A minibinder for thioredoxin reductase, mutation by mutation

The starting design is a 70-residue minibinder that rests its strands and a helix against thioredoxin reductase from the Terrabacteria group. All structures and binding effects described here are computed, and none is an experimental measurement.

Target sequence: MTYDIIILGSGPAGLAAAIAARGRDKSVLVIGNPWQDSPLAKAERVDNYPGLPGRTGLELLEELYGHAVALGTEFVVGKALSLLEWDGFSITVGSEVYQGKALILAPGVVRQAKYPGEETYLGRGVSYCATCDGMLYRGKPVVVVGLAPDAPQEAGYLSSLGCQVVYVSPQPPKGLPEGIPYVKAGRLAVQGEQSVIGLEADGALLPCSGVFILRRAVAPTDLLPGLAAKEGAIQVDRRMATNLSGVFAAGDCTGGPLQVSKAVGEGHVAALSACEYLDQ

Starting design: MPRRRVIEVPFRSHGRRYRMIVIVDQDGDDAEFELSLEWLDAPDGDPANNSASAIRLADALLEKAKRRYQ

In silico complex, binder last:
């Protein structure tokens, strides 16, 4: 099945885009984390959403989500892992491929600071995907840098392949499989020569052949070759169109202000622009 | 009449840069398809597994090409 519009992100911008696109009878798939995981859900009070003062962030999000669902928006909970554009868009989530004619990027703040050495050793010991690269490290020491809720399970997978796994994160993980050592650390640096030889973690060297840095989402600039961004913000025009044909963006990922009403407004405009693109 | 088309698509999967190439050799109603997938930043001399995600995108592109050129 090919959707008219695939939306990456289940926060207020993505939900507003879904609502607008469904209102124009376009088929819509939202791919993202559970909607309850949006940073908005943590706001105990939002007074600057016009017409609805005094709501919690979770209350606003529940209304947006329920509205999108009532209009027939389809949802996939997961992380978009890779994306190919040829005659539309093909996007992987886990073991599944989803097809869309237009793409709206609404992942929130996408700037993810890289650790020293991370980019240098990408493909030479640094990996973002345990299921992709784990087989290369059978019998070898690896470090998992756990920055997402699914990272402990990914570490378990690497251990099941025969990797000698150490799990590193700034806060103790929930659900780390037994037998996998945990190291609490926040300041990380990848060390290597031609390839990775270890990860420095708060000043201590953890010798390893591979470092799996597992974040909540793949940044849009990592998914889409040539997507224009400046200072961590995806560049868009007044219609929320990016520099890539059929690709639009909305919300915090386009820069400030980082507010719910701006995100909702941009999501709406992005969806209308995507609909216009599809009608050509 | 025989016709060769080359579809070349750059993409990214988990930070890796790939180039997908589909060669379509069409002779009338018959078409043959050849797919290659290249990890552009692969270290020299090191064997590298293509990611499951990259392989699934390759298959998706091949399916689209078959629909378009058959």
């Amino acid at each position: 099945m090919t959707y008219d519009i695939i939306i990456l992100g289940s926060g207020p911008a993505g939900l507003a885009a879904a609502i607008a696109a469904r209102g124009r009878d376009k088929s819509v798939l939202v791919i993202g984390n559970p909607w309850q995981d949006s940073p908005l859900a943590k706001a105990e009070r939002v007074d600057n959403y016009p017409g609805l003062p005094g709501r919690t962030g979770l209350e606003l999000l529940e209304e947006l989500y329920g509205h999108a669902v009532a209009l027939g928006t389809e949802f996939v909970v997961g992380k978009a892992l890779s994306l190919l554009e040829w005659d539309g868009f093909s996007i992987t989530v886990g073991s599944e491929v989803y097809q869309g004619k237009a793409l709206i990027l609404a992942p929130g703040v996408v700037r993810q600071a890289k650790y020293p050495g991370e980019e240098t050793y990408l493909g030479r010991g640094v990996s973002y995907c345990a299921t992709c690269d784990g087989m290369l490290y059978r019998g070898k020491p690896v470090v998992v840098v756990g920055l997402a809720p699914d990272a402990p399970q990914e570490a378990g997978y690497l251990s099941s392949l025969g990797c000698q796994v150490v799990y590193v994160s700034p806060q103790p993980p929930k659900g780390l499989p037994e037998g996998i050592p945990y190291v609490k650390a926040g300041r990380l640096a990848v060390q290597g020569e031609q390839s990775v030889i270890g990860l420095e973690a708060d000043g201590a060297l953890l010798p390893c052949s591979g470092v799996f840095i597992l974040r909540r989402a793949v940044a849009p600039t990592d998914l889409l070759p040539g997507l224009a961004a400046k200072e961590g913000a995806i560049q868009v025009d007044r219609r929320m169109a990016t520099n890539l044909s059929g690709v639009f963006a909305a919300g915090d990922c386009t820069g400030g202000p980082l507010q719910v009403s701006k995100a909702v407004g941009e999501g709406h405009v992005a969806a209308l622009s995507a609909c216009e693109y599809l009608d050509q | 009449m025989p016709r060769r088309r080359v579809i070349e698509v750059p993409f990214r999967s988990h930070g890796r840069r790939y180039r997908m190439i589909v060669i379509v050799d069409q002779d009338g109603d018959d078409a043959e398809f050849e797919l290659s997938l290249e990890w552009l930043d692969a270290p020299d001399g090191d064997p590298a597994n293509n990611s499951a995600s990259a392989i699934r995108l390759a298959d998706a592109l091949l399916e689209k090409a078959k629909r378009r050129y058959q």

The binder sits over a target strand and the loop that follows it. Binder residues Val9, Phe11, Leu57 and Leu61 gather around target Leu84, while Ile7, Val9, Leu61, Lys64, Arg68 and Tyr69 surround target Trp86. The binder's His14 forms a backbone hydrogen bond with target Leu81. Every mutation below is made in the binder, and each design is compared with the parent sequence, meaning the best one so far.

1. What happens on changing arginine 12 to isoleucine and proline 43 to valine? Arg12, in the first strand, lies against target Asp222, and loop residue Pro43 grazes target Gly123. Prediction: the design comes out ahead and becomes the parent sequence. Ile12 keeps the Asp222 contact and adds target Pro225, Val43 brushes target Arg124, and binder Arg68 gains a salt bridge with target Asp87. A branched hydrocarbon plausibly suits the proline ring, though this pair alone cannot assign credit.

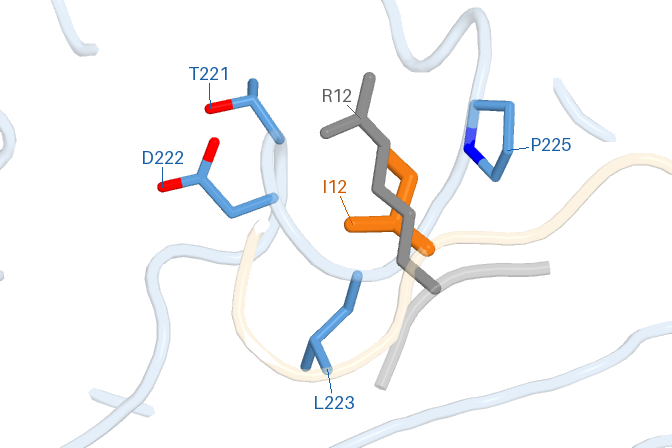
Arginine 12 to isoleucine, with the old side chain in gray, the new one in orange, and target Thr221, Asp222, Leu223 and Pro225 in blue. The close-ups each come from a single predicted structure, whose polar contacts are dashed; only those that persist from model to model count as bonds in the text.

2. How about arginine 16 to histidine with tyrosine 69 to tryptophan? In the parent sequence, Arg16 on the second strand skims target Leu122, Gly123 and Asp133, while helix residue Tyr69 leans on target Trp86. Prediction: this ranks far worse. His16 settles against Leu122 and hydrogen-bonds to the Gly123 backbone, but Trp69 finds no lasting contact. The larger ring may not fit beside Trp86.

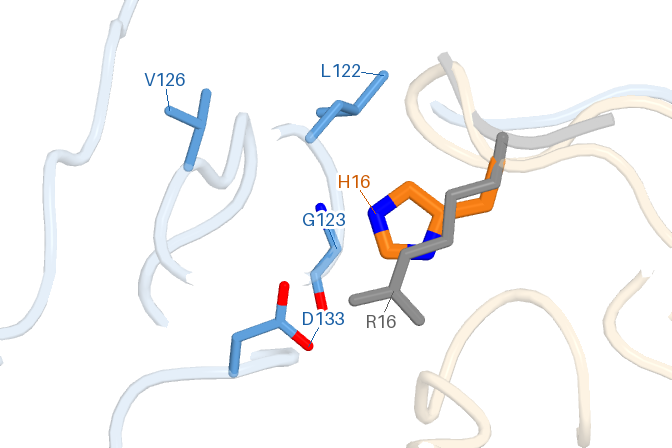
Arginine 16 to histidine, near target Leu122, Gly123, Val126 and Asp133.

3. What comes of proline 10 to tryptophan and alanine 42 to tyrosine? Pro10, in the first strand, only just reaches target Pro225, as loop residue Ala42 does target Arg124. Prediction: the design underperforms in silico. Trp10 remains marginal, Tyr42 has no stable partner, and packing is lost between binder His14 and target Tyr128 and between binder Leu61 and target Leu84. The added bulk may unsettle the fit elsewhere.

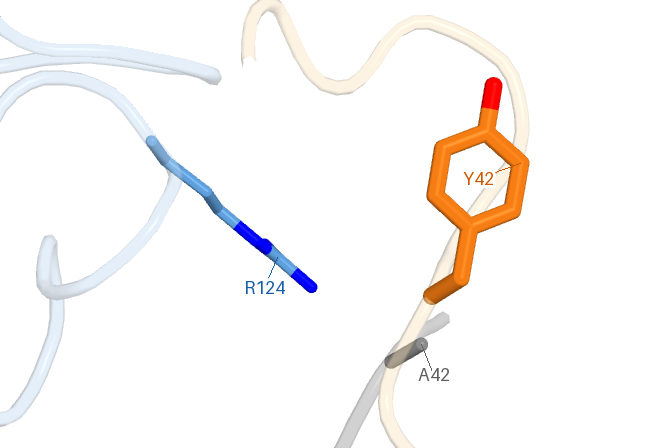
Alanine 42 to tyrosine, shown with target Arg124.

4. Does changing arginine 16 to methionine and aspartate 46 to glutamine matter? Arg16 lightly touches target Leu122, Gly123 and Asp133, and loop residue Asp46 forms a salt bridge with target Arg124. Prediction: the ranking is about level, and the parent sequence stays. Met16 lies against Leu122 and Gly123, Gln46 touches Arg124 without the charge pairing, and binder Ile12 adds target Leu223. The bridge may be worth little, or the new packing may offset its loss.

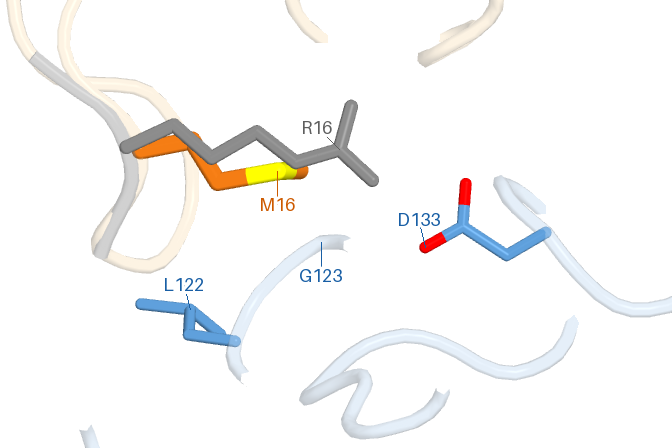
Arginine 16 to methionine, beside target Leu122, Gly123 and Asp133.

5. What follows from alanine 42 to glutamine and lysine 64 to tryptophan? Ala42 grazes target Arg124. Helix residue Lys64 lies along target Trp86 and hydrogen-bonds to the target's Ser90, Gln99 and the backbone of Trp86 and Asp87. Prediction: the pair is predicted to weaken binding greatly. Gln42 stays peripheral, while Trp64 retains only the Trp86 packing and a bond to Asp87. The salt bridge from binder Arg68 also goes. A rigid ring probably cannot serve the polar groups that lysine's flexible amine reaches.

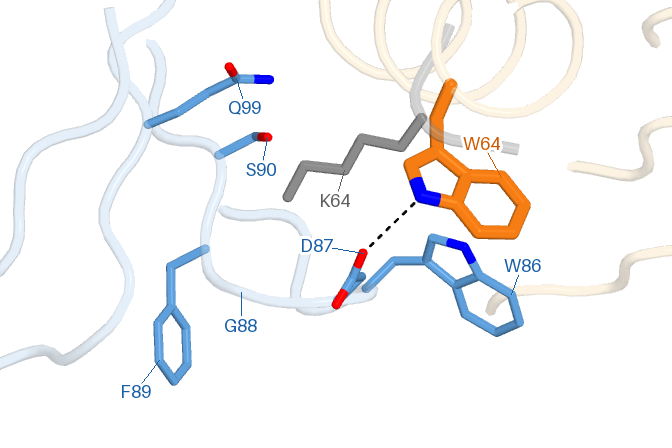
Lysine 64 to tryptophan, among target Trp86, Asp87, Ser90 and Gln99.

6. Where do aspartate 46 to serine and serine 53 to aspartate lead? Asp46 pairs with target Arg124, and Ser53, early in the helix, touches target Thr92. Prediction: the design outperforms the parent sequence in silico, and both mutations carry forward. Ser46 lets go of the target, while Asp53 meets target Leu81 as well as Thr92. Binder Ser13 gains a hydrogen bond to target Ser82, and binder Pro47 reaches target Leu136. The benefit may come from a small resettling of the interface, which either mutation could cause.

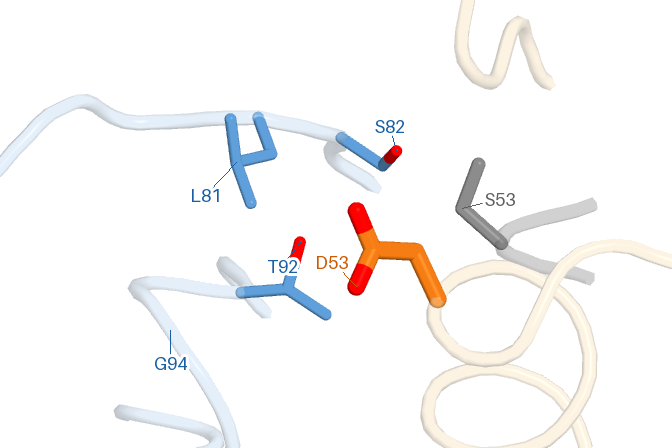
Serine 53 to aspartate, with target Leu81, Ser82, Thr92 and Gly94.

7. What is the effect of proline 47 to leucine and leucine 61 to valine? Loop residue Pro47 contacts target Leu136, and helix residue Leu61 spans target Leu84 and Trp86. Prediction: there is little change, and neither is kept. Both positions retain those partners, and Leu47 adds a backbone hydrogen bond with target Gly123, while binder Lys64 loses its bond to target Ser90. A smaller aliphatic side chain seems tolerable at position 61.

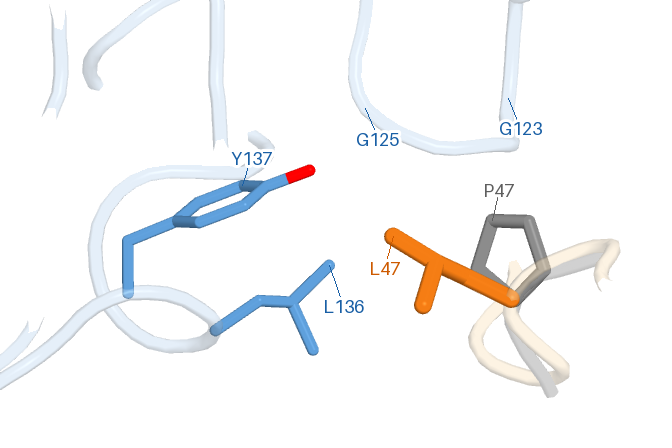
Proline 47 to leucine, with the old binder laid onto the new pose, near target Gly123, Gly125, Leu136 and Tyr137.

8. How do glycine 45 to valine and arginine 56 to serine fare? Loop residue Gly45 has no regular target contact, whereas helix residue Arg56 lies across target Ser95 and Val97 and bonds to the Ser95 backbone. Prediction: the design comes out behind. Val45 gains nothing, and Ser56 merely brushes target Thr92 and Val97. Serine is probably too short to replace arginine, though losing a flexible glycine could also cost something.

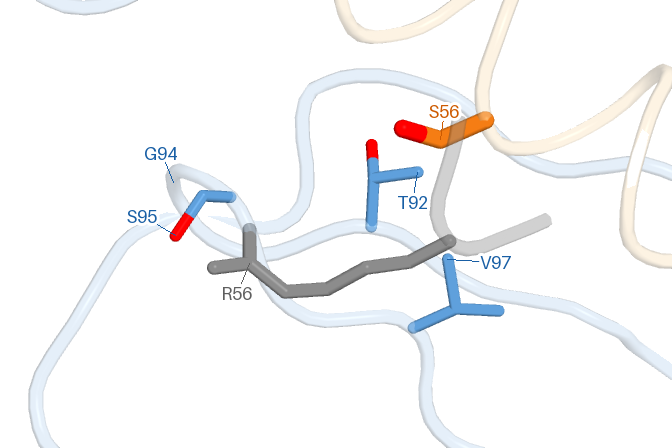
Arginine 56 to serine, alongside target Thr92, Gly94, Ser95 and Val97.

9. What about arginine 16 to methionine with leucine 61 to tyrosine? In this parent sequence, Arg16 forms a salt bridge with target Asp133, and Leu61 rests on target Leu84 and Trp86. Prediction: the design ranks much worse. Met16 trades the bridge for target Leu122 and Gly123, and Tyr61 keeps leucine's partners, while contacts shift around the start of the helix. Since Met16 appears harmless in design 4, crowding by the large, polar-tipped tyrosine is the likelier cause.

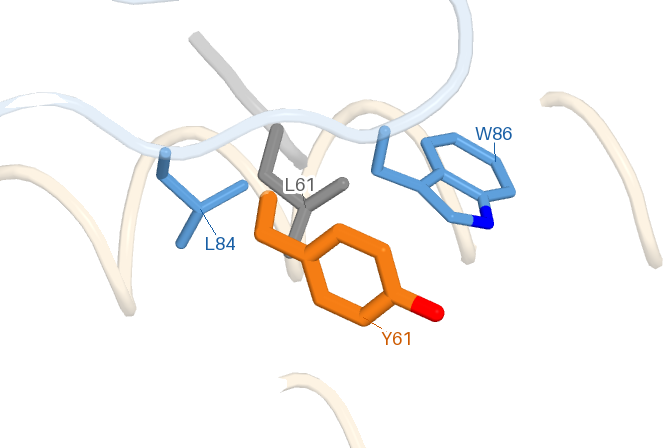
Leucine 61 to tyrosine, next to target Leu84 and Trp86.

10. What do phenylalanine 11 to leucine and arginine 16 to lysine do? Phe11, in the first strand, presses on target Leu84, and Arg16 pairs with target Asp133. Prediction: the result is roughly a tie, so the parent sequence stands. Leu11 only skims target Leu83, Leu84 and Pro225, and Lys16 loses the salt bridge. Binder Pro10 now rests on Pro225, which may compensate, or the lost contacts may contribute little.

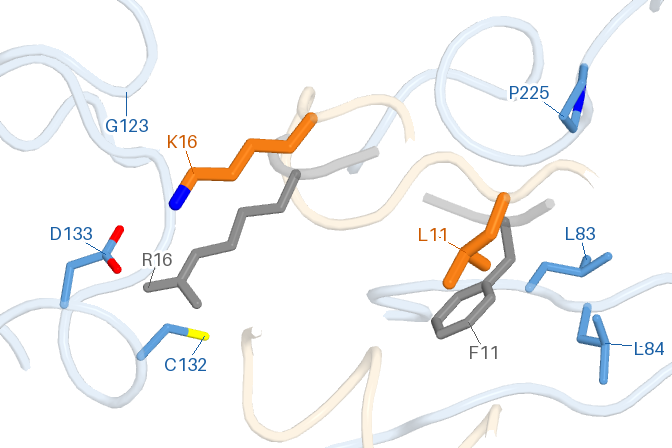
Phenylalanine 11 to leucine and arginine 16 to lysine, with target Leu83, Leu84, Gly123, Cys132, Asp133 and Pro225.

11. What does valine 43 to proline, restoring the starting residue, do alone? Val43 currently has no persistent target contact. Prediction: the ranking hardly moves, and valine stays. Pro43 nestles against target Gly123 and Arg124 without evident benefit. This suggests that Ile12 is the useful half of design 1, although the background now differs.

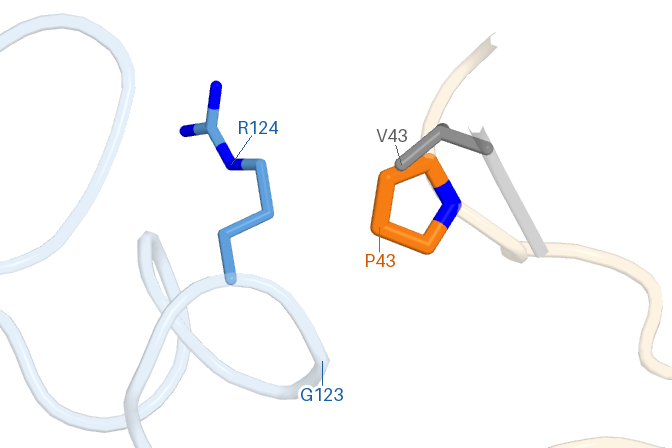
Valine 43 to proline, beside target Gly123 and Arg124.

12. How does the binder take serine 51 to valine and leucine 57 to phenylalanine? Loop residue Ser51 touches target Cys132, and helix residue Leu57 sits on target Ser82, Leu83, Leu84, Ser90 and Thr92. Prediction: it falls far behind. Val51 loses its contact. Phe57 adds target Ile91, but binder Lys64 loses its bond to target Gln99. The ring may be too large for a site that leucine already fills.

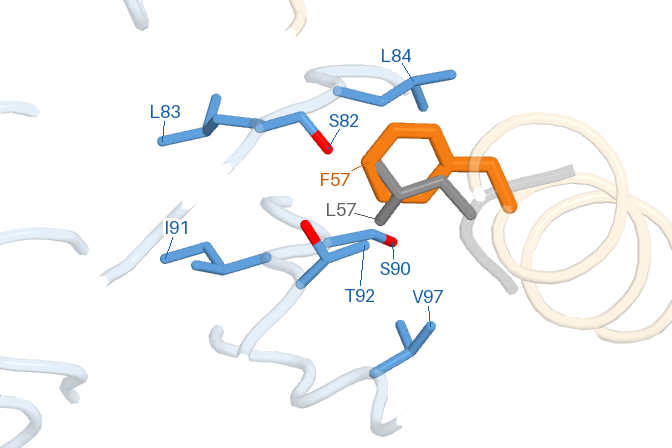
Leucine 57 to phenylalanine, over target Ser82, Leu83, Leu84, Ser90, Ile91 and Thr92.

13. What results from isoleucine 7 to lysine and tyrosine 69 to phenylalanine? Ile7, in the first strand, and Tyr69 both touch target Trp86. Prediction: modelled binding weakens sharply. Lys7 still meets Trp86, but Phe69 disengages, and binder Arg68 loses its hold on target Trp86 and Asp87. Either the new charge or the missing hydroxyl could loosen this end of the helix.

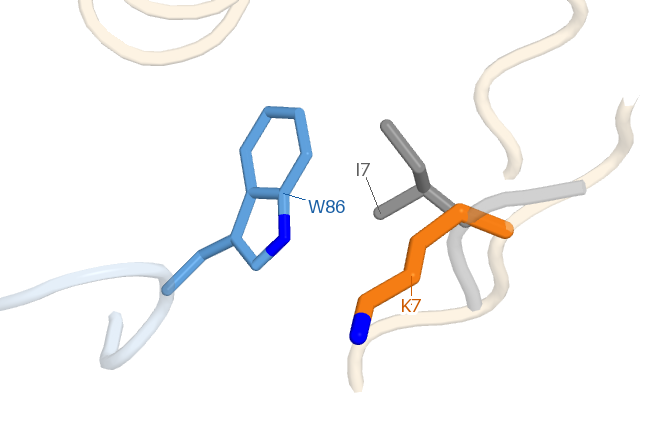
Isoleucine 7 to lysine, shown with target Trp86.

14. Where do proline 10 to leucine and aspartate 53 to valine land? Pro10 grazes target Pro225, while Asp53 contacts target Leu81 and Thr92. Prediction: the design ranks worse. Leu10 stays marginal, and Val53 keeps Thr92 but exchanges Leu81 for target Cys132. A polar residue may better suit the nearby hydroxyls of target Ser82 and Thr92. However, design 3 also replaces Pro10 and falls behind, so the proline may matter.

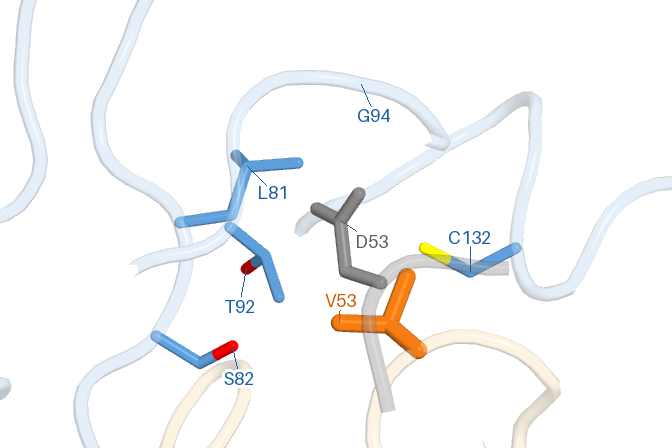
Aspartate 53 to valine, near target Leu81, Ser82, Thr92 and Cys132.

15. How do isoleucine 7 to glutamine and arginine 68 to methionine compare? Both original residues flank target Trp86, and Arg68, late in the helix, forms a salt bridge with target Asp87. Prediction: the pair underperforms in silico. Both replacements still touch Trp86, and Gln7 adds a hydrogen bond to it, but the salt bridge disappears, as does the bond from binder Lys64 to target Ser90. The new bond probably cannot repay those losses or the added polarity at position 7.

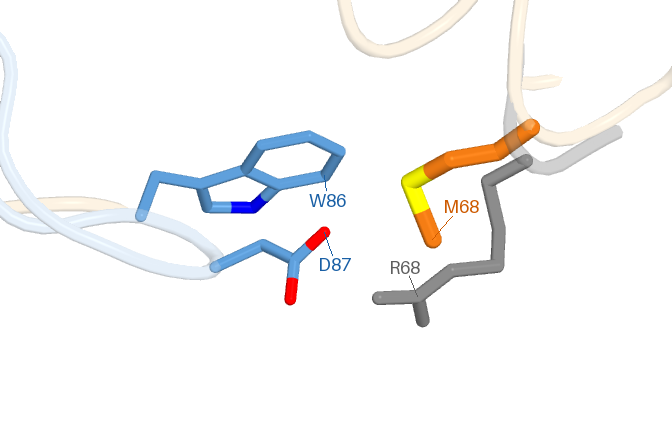
Arginine 68 to methionine, beside target Trp86 and Asp87.

16. What does methionine 20 to alanine do on its own? Met20, in the second strand, lies against target Leu84. Prediction: the mutation is predicted to strengthen binding and is kept. Ala20 scarcely reaches Leu84. Binder Arg16 settles on target Leu122, binder Pro47 shifts from target Leu136 to Arg124, and binder Arg68 loses its salt bridge. The contacts do not clearly explain the gain, though a smaller residue may relieve crowding near Leu84.

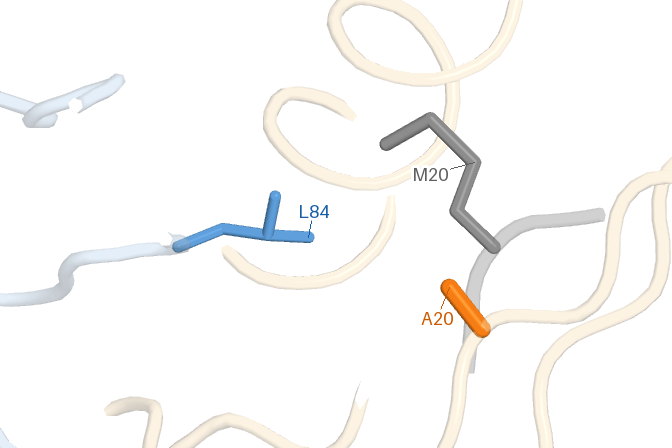
Methionine 20 to alanine, next to target Leu84.

Design 16 is the best overall and ranks far better than the start in the prediction. It carries Ile12, Ala20, Val43, Ser46 and Asp53, the last of which now hydrogen-bonds to target Ser82 and Thr92.

Final design: MPRRRVIEVPFISHGRRYRAIVIVDQDGDDAEFELSLEWLDAVDGSPANNSADAIRLADALLEKAKRRYQ

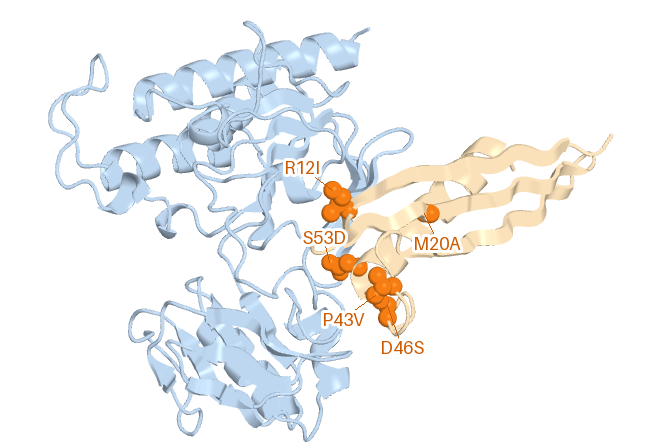
The whole final complex, with the target in pale blue, the binder in pale orange, and side chains that differ from the start as orange spheres.

What does this target want from a binder? The predictions favor a close, uncrowded cover over target Leu84 and Trp86. On the binder, that means nonpolar residues at 7, 9 and 11, leucine at 57, a modest aliphatic side chain at 61, tyrosine at 69 and a small residue at 20. Around this core, they favor the long reach of Lys64 toward the target's Trp86 loop and of Arg56 toward target Ser95, along with Asp53 by the target's hydroxyl groups and Ile12 against target Pro225. Binder positions 16, 43 and 47 appear more forgiving.

The predictions disfavor designs with aromatic rings at binder positions 57, 61 or 64, a polar residue at 7, a short one at 56, or replacements for Pro10 or Tyr69. Most of these preferences are inferred from paired mutations, and only Ala20 shows a predicted benefit in isolation. Across the series, a side chain that fits its site appears to matter more than one that simply touches more of the target.